Scientist: The target is demethylmenaquinone methyltransferase from an Acidobacteriota bacterium: MSGYSYSTGEKQWADRMRAMFGSIARRYDLLNHLLSLNTDRYWRKVCVREVLRRTADAGPRVLDLGCGTADLSLAFPASSRVFAGDFSLPMLKMAKRKIRGAGIGRCVALLAADALMLPFEDAVFDAVVSAFVVRNLANRAAGVSEMKRVLRPGGLVGILDFGMPAMPLLGGLYRFYFFQVLPRIGRLVSEVSDAYRYLPQSVGEFPGPEALVRELEQAGFLEVQASSLTGGIAVLWTGRVPGGGFPGPAVPACRPRSL

The starting binder is a nanobody of 118 residues: QVQLQESGGGLVQAGGSLRLSCTTSGFTVSDAAGSWFRQAPGEEREFVGRISFFGSRTRYADSVKGRFTISRDNAKNTFYLQMNSLKTEDTAVYYCAALLLDEVDFYWGQGTQVTVSS

Structure prediction before any mutation:
Amino acid sequence: MSGYSYSTGEKQWADRMRAMFGSIARRYDLLNHLLSLNTDRYWRKVCVREVLRRTADAGPRVLDLGCGTADLSLAFPASSRVFAGDFSLPMLKMAKRKIRGAGIGRCVALLAADALMLPFEDAVFDAVVSAFVVRNLANRAAGVSEMKRVLRPGGLVGILDFGMPAMPLLGGLYRFYFFQVLPRIGRLVSEVSDAYRYLPQSVGEFPGPEALVRELEQAGFLEVQASSLTGGIAVLWTGRVPGGGFPGPAVPACRPRSL
Amino acid sequence: QVQLQESGGGLVQAGGSLRLSCTTSGFTVSDAAGSWFRQAPGEEREFVGRISFFGSRTRYADSVKGRFTISRDNAKNTFYLQMNSLKTEDTAVYYCAALLLDEVDFYWGQGTQVTVSS
């Protein structure tokens, strides 16, 4: 389906992620709340606020990359034109239901998309956002390069993902919770047990905030920042594409399609 | 109903050119990403190229880069694949596929045979 030239290891990883996230789509929101200790809604609001504050356009065009069930997309106000992409069909089905339930005033369009080969022109979006996706990409450098490609000059990327708290005692408590408690809870709900093991492990194995800062800088982003949220449990990375002042290509208005 | 119909296939000598058309109905090609795939006998379906949503950005498989060009004509609601400098290894059934906004699956055409003789 995707035209990206996956290496053997990248393909195996992408297939595993597709299978795992497909299997947990019905429980995805519950898993996010458990992993975040119910602060994920706050983190998404911070991401949206920061992106909108730094974007000059009153009605920005926004790409939500790896949207899952569309929680980040739906956190944007109706004035934003949001395109929400994911490669998981079960996730997109759940997102479609959730967007329809949010009412006519939202401007969110869904699509199937591989983050490593996006089906958009260069310089289309004012902002690209991604929550809890980047650590799972088969090739993070390729994904970051595609985010930059579709951003207009002067456009902003906002990446939200888990970190590990720097505070010694709180860090120890969160490590105990992530590695001991969560997997045991997952065994009680067999549909999601693999996700309960994978997600804490993936957070523990994800490089520190400095690594993604470096990756964004190497891709050519400027003003790269990593902001700790809730004591370092989550991190928001932001960066800006050099330049500005020229309009990007026209993009049709997104509309609710269920009416 | 969304439908895609390929046309323009046939027999052509190596080094020749051929243009495939993918006539669509039930949607506007400007609101879709158009892709071309091909499948030789006994082989898996292979990505050939794609034209992006809302514009003219194209991407191609390495095996066809520089020889094939994808375009769209919004007035005729058609995607095109221009194939130049054809080689015998380009012999395959060529498929058009479209991805639409708020649709989670591709829509596929039935395919058209291209045969390149030496």

Where do they meet?

Colleague: The target offers hydrophobic strand residues, including Phe83, Leu110 and Leu111, a helix bearing Leu89, Leu92 and Lys93, a loop from Met117 to Glu121, and its N-terminal Met1. The binder's CDR2 covers the loop, CDR3 meets the strands and helix, and framework aromatics gather around Met1. Numbering runs sequentially along each chain, without an antibody scheme. Both the structures and the effects of edits on binding are computed rather than measured.

Scientist: The first step is L99S+V104I. Binder Leu99 touches target Ala112, and binder Val104 touches target Leu92. How would this variant fare against the parent, meaning the best design so far?

Colleague: It is predicted to be on par, so the parent stays. Ile104 spreads across target Leu89, Leu92, Lys93 and Leu110, while Ser99 finds no lasting partner. A gain in packing may offset a loss.

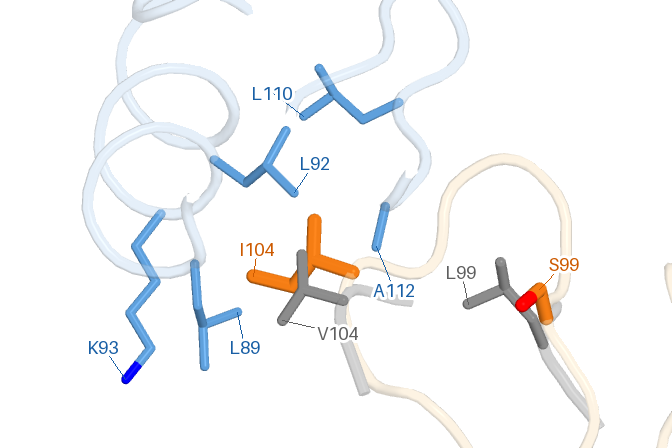
L99S+V104I near target Leu89, Leu92, Lys93, Leu110 and Ala112, with old side chains gray, new ones orange and target residues blue. Throughout, dashed lines are the polar contacts of just the one model drawn; the discussion ignores those that don't recur across predictions.

Scientist: Binder Phe53 lies against target Leu111, Pro119 and Phe120, with a backbone hydrogen bond to Pro119. How would F53Y+L99M, which also replaces the leucine beside target Ala112, change the interaction?

Colleague: It is expected to weaken it, so neither edit is kept. The variant cannot be placed reliably on the target, leaving no contacts to explain why.

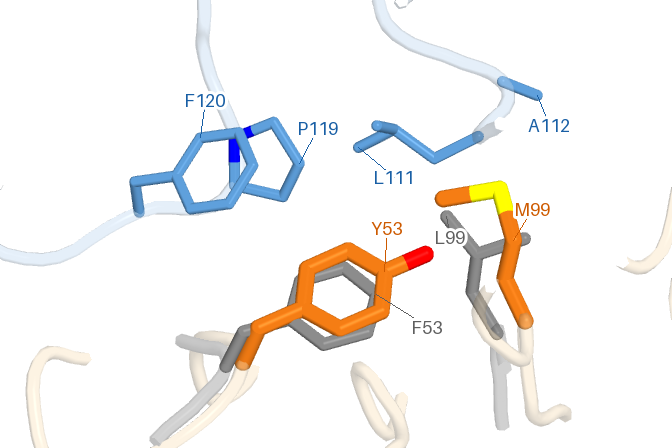
F53Y+L99M beside target Leu111, Ala112, Pro119 and Phe120.

Scientist: Binder Arg57 contacts target Glu121 and forms a salt bridge with Asp122, but sits near the target's positive Arg149. Binder Phe106 rests on target Met1. Is it true that R57D+F106L would leave binding unaffected?

Colleague: Yes, essentially, in the prediction, and the parent stands. Asp57 lies near target Asp122, perhaps exchanging one charge repulsion for another. Leu106 only grazes target Met1.

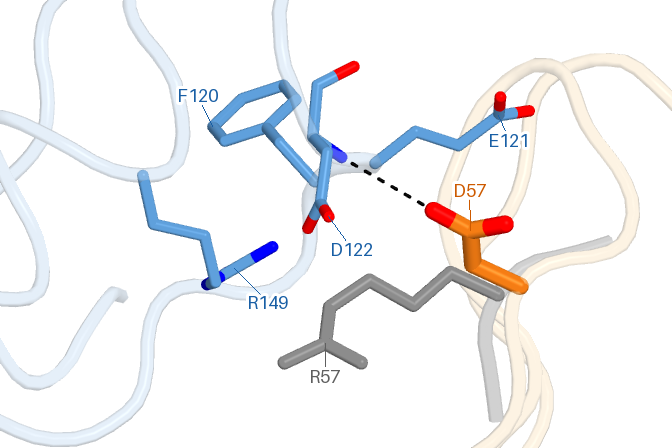
R57D with target Phe120, Glu121, Asp122 and Arg149.

Scientist: Binder Asp102 hydrogen-bonds to target Lys96 and the Leu110 backbone, and pairs with target Arg257. Binder Glu103 hardly reaches target Ala112. Tighter or looser after D102L+E103Q?

Colleague: Looser, by prediction, so both are dropped. No dependable bound arrangement emerges. Leucine's side chain cannot hydrogen-bond as aspartate's does, which may matter, though the pair also removes two negative charges.

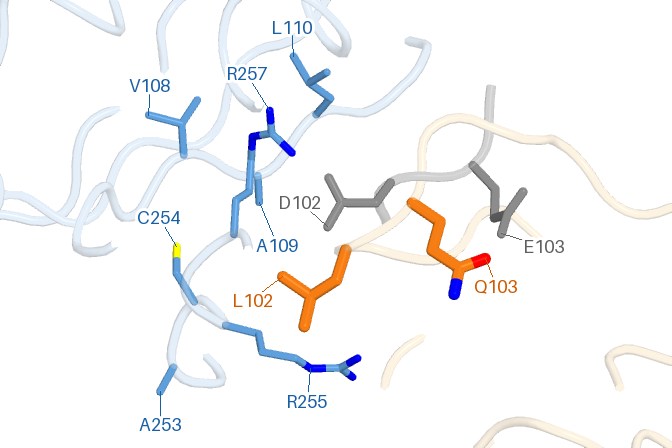
D102L+E103Q near target Val108, Ala109, Leu110, Arg255 and Arg257.

Scientist: Binder Phe54 nestles against target Phe83, Val251 and Pro252, while binder Phe53 covers the Pro119 loop. Were the binder to carry F53Y+F54V, how would it fare?

Colleague: It is predicted to do worse than the parent, which stays. Its placement is uncertain. Valine may be too short to replace the ring, or tyrosine's hydroxyl may suit the hydrophobic patch poorly.

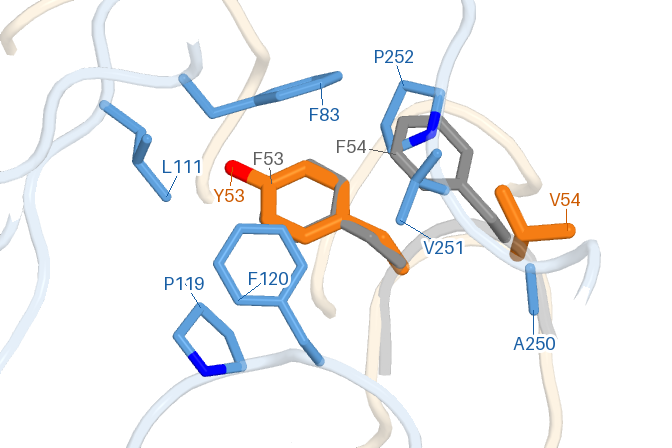
F53Y+F54V among target Phe83, Leu111, Pro119, Phe120, Val251 and Pro252.

Scientist: How would R57S+V104I change the interaction? It replaces the binder's arginine near target Asp122 and Arg149, and its valine on target Leu92.

Colleague: It is predicted to strengthen it, and this becomes the parent. Ser57 keeps the backbone hydrogen bond to target Glu121, shedding both the salt bridge and the like-charge encounter. Ile104 reaches target Leu89, Leu92 and Lys93. Less repulsion and fuller coverage of the helix could both contribute.

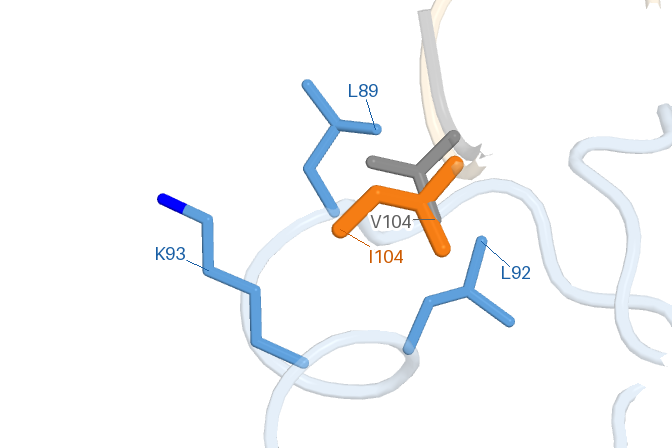
V104I against target Leu89, Leu92 and Lys93.

Scientist: Binder Ser57 now meets target Glu121, and binder Asp105 touches target Leu89. Would S57T+D105I leave binding unaffected?

Colleague: Yes, computed binding is about the same, so the parent stays. Thr57 adds a hydrogen bond to target Glu121, and Ile105 still touches Leu89. Elsewhere, binder Asp31 loses a salt bridge to target Arg255, so small changes may cancel.

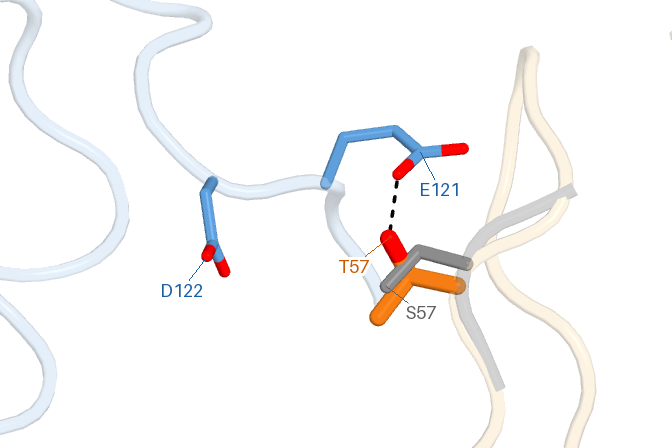
S57T beside target Glu121 and Asp122.

Scientist: Binder Asp102 touches target Ala109 and bonds to the Leu110 backbone, while binder Phe106 still lies on target Met1. Tighter or looser after D102M+F106L?

Colleague: Far looser in the prediction, and the pair is discarded. There is no trustworthy structure to inspect. F106L appears earlier in a neutral pair, so suspicion falls on losing aspartate's hydrogen bonding, although neither edit is tested alone.

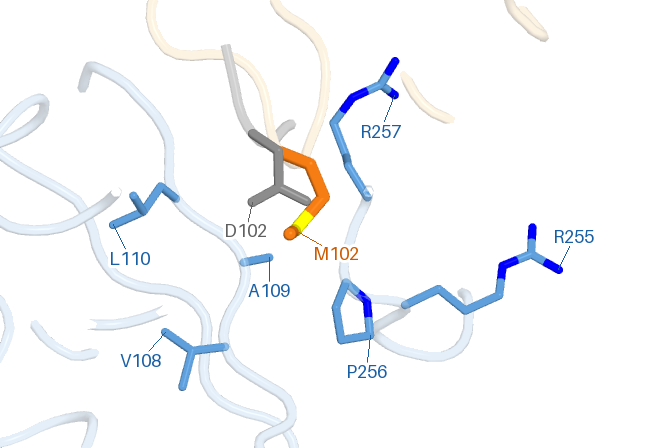
D102M near target Val108, Ala109, Leu110, Arg255 and Arg257.

Scientist: Binder Glu103 only brushes target Leu110, Leu111 and Ala112. With E103D+F106E, which also replaces the ring on target Met1, how would the binder fare?

Colleague: It is predicted to do far better and becomes the parent. Asp103 makes a backbone-to-backbone hydrogen bond with target Leu110. Glu106 keeps contact with target Met1 and bonds to its backbone. The shorter aspartate may let CDR3 settle along the strand, while glutamate may suit the polar chain end.

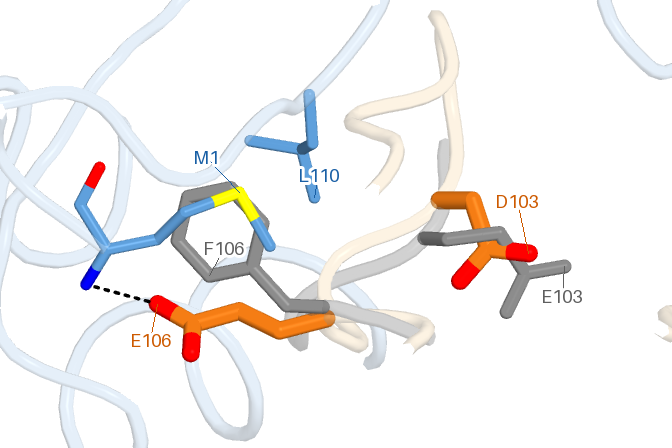
E103D+F106E with target Met1 and Leu110.

Scientist: Binder Phe53 touches target Leu111, Pro119 and Phe120, with backbone bonds to Pro119 and Glu121. Binder Ser56 scarcely meets Glu121. What would F53Y+S56Y do to the interaction?

Colleague: Weaken it, according to the prediction, so the parent holds. Tyr56 gains a backbone hydrogen bond to target Glu121, but Tyr53 loses its own, along with the Leu111 contact. All three pairs containing F53Y fare worse, suggesting that the hydroxyl fits poorly, though it always has a companion edit.

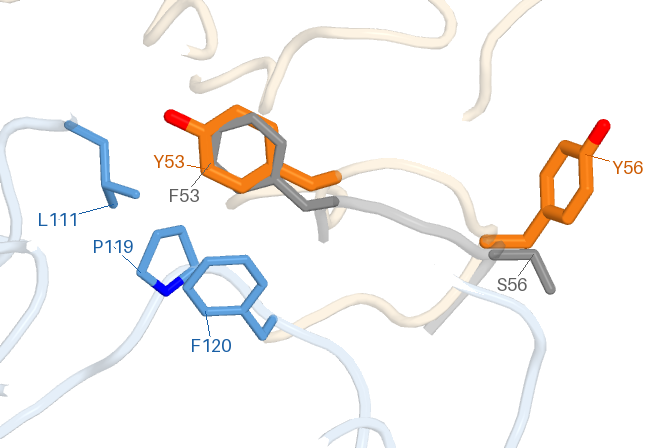
F53Y+S56Y near target Leu111, Pro119 and Phe120.

Scientist: Binder Leu99 contacts target Met1 and Pro119, and binder Ile104 contacts target Leu89, Leu92, Lys93 and Leu110. Is it true that L99I+I104L would leave binding unaffected?

Colleague: No, predicted binding drops, and the edits are set aside. Ile99 loses target Met1, and Leu104 trades target Lys93 for Leu111. Binder Asp103 and Glu106 also lose their new hydrogen bonds. These swaps preserve size, so where a side chain branches seems to matter.

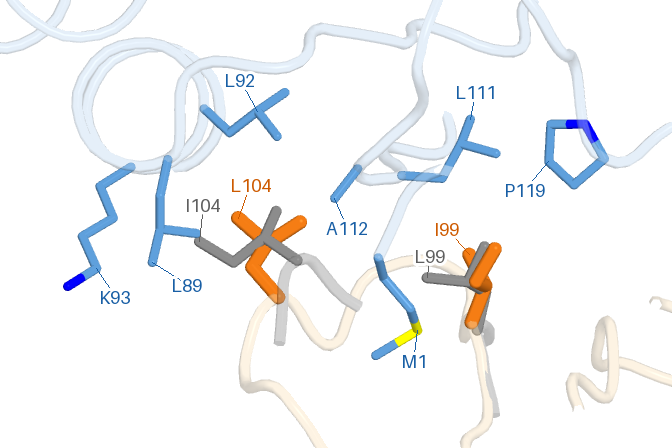
L99I+I104L among target Met1, Leu89, Leu92, Lys93, Leu111 and Pro119.

Scientist: S57R+I104V restores the starting residues where binder Ser57 meets target Glu121 and binder Ile104 spans helix and strand. Tighter or looser?

Colleague: Much looser, as modelled, so the parent stays. Arg57 regains its salt bridge to target Asp122 but again approaches Arg149. Val104 loses target Lys93 and Leu110, and binder Phe53 and Asp103 each lose a backbone bond. Repulsion and thinner packing may together unsettle both binder loops.

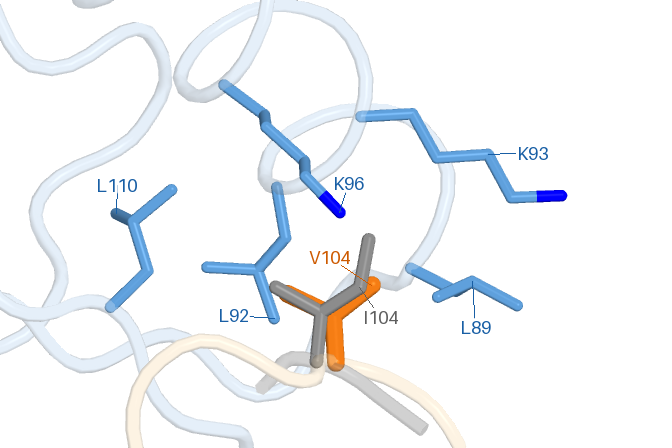
I104V beside target Leu89, Leu92, Lys93, Lys96 and Leu110.

Scientist: Binder Ser52 sits against target Phe120, and binder Leu101 against target Phe83. Were the binder to carry S52A+L101V, how would it compare?

Colleague: It is expected to do better, and it becomes the parent. Ala52 and Val101 keep the same partners, so the contacts don't explain the gain. Compact nonpolar side chains may simply fit these rings more comfortably.

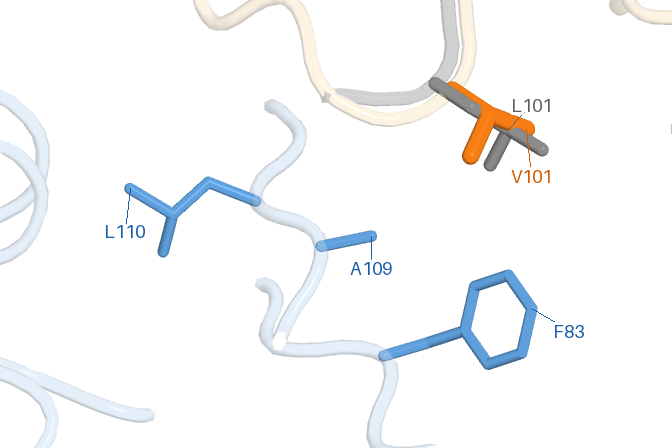
L101V with target Phe83, Ala109 and Leu110.

Scientist: Binder Ser57 hydrogen-bonds to target Glu121, and binder Ile104 still bridges the helix and target Leu110. How would S57R+I104F change the interaction?

Colleague: It is predicted to weaken it greatly, so neither is kept. Arg57 again lies near target Arg149. Phe104 reaches target Lys96 and Leu111 but leaves Lys93. Binder Val101 loses target Phe83, and binder Phe53 and Asp103 each lose a backbone bond. The bulky ring may displace CDR3, though the arginine could account for much of the drop.

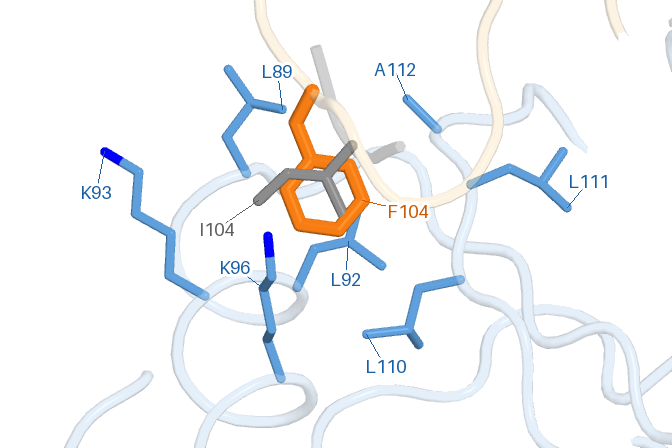
I104F among target Leu89, Leu92, Lys93, Lys96, Leu110 and Leu111.

Scientist: Binder Ser35 and Tyr107 both have only marginal contact with target Met1. Would S35W+Y107W leave binding unaffected?

Colleague: Yes, predicted binding is essentially unchanged, and the parent remains. Trp35 lies against target Met1 and Ser2, while Trp107 stays peripheral. Binder Arg50 shifts its hydrogen bond from target Met1 to Leu118 and nears Arg149, which may cancel the added packing.

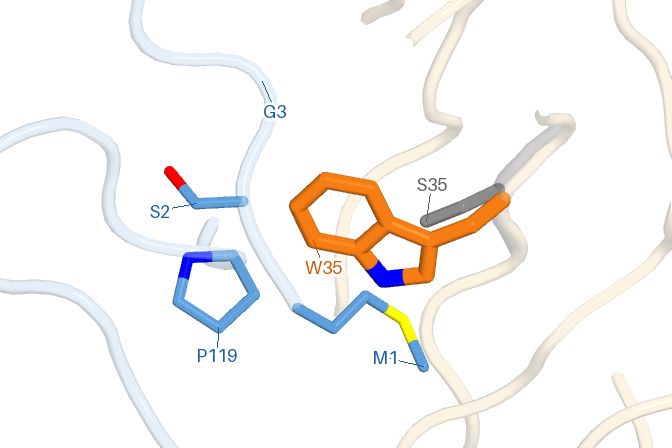
S35W near target Met1, Ser2, Gly3 and Pro119.

Scientist: Which design ranks highest overall?

Colleague: The one carrying S52A+R57S+L101V+E103D+V104I+F106E. It is predicted to bind far better than the start, with a confidently modelled interface. Its sequence is: QVQLQESGGGLVQAGGSLRLSCTTSGFTVSDAAGSWFRQAPGEEREFVGRIAFFGSSTRYADSVKGRFTISRDNAKNTFYLQMNSLKTEDTAVYYCAALLVDDIDEYWGQGTQVTVSS

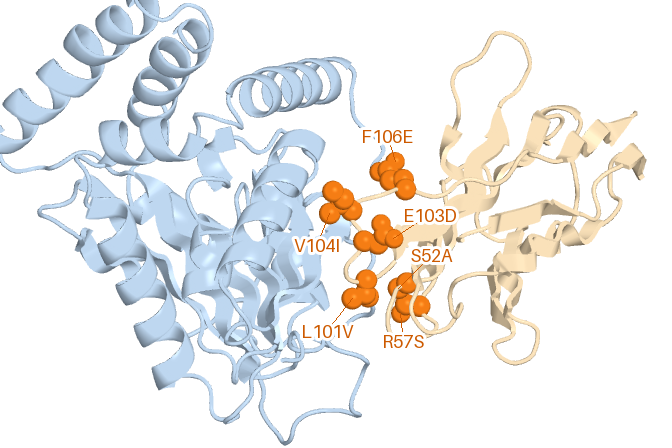
The whole final complex, with the target pale blue, the binder pale orange and side chains that differ from the start as orange spheres.

Scientist: What does this target want from a binder?

Colleague: In CDR2, the predictions favor Phe53 and Phe54 on the hydrophobic surface around target Phe83, Leu111 and Phe120, with Ala52 alongside. Binder position 57 suits a small, neutral, polar residue, serine or threonine, beside target Glu121.

In CDR3, they favor Asp102 and Asp103 bonding to the backbone of target Leu110, Val101 against target Phe83, and Ile104 bridging helix and strand. Target Met1 is held by binder Phe37, Leu99 and Trp108, with Arg50 and Glu106 bonding to its backbone.

They disfavor binders with tyrosine at 53, valine at 54, arginine at 57, a hydrophobic replacement at 102, or valine, leucine or phenylalanine in place of Ile104. Because the edits come in pairs, each preference is an inference. Overall, the predictions favor side chains that fit while preserving backbone hydrogen bonds over those that merely add bulk.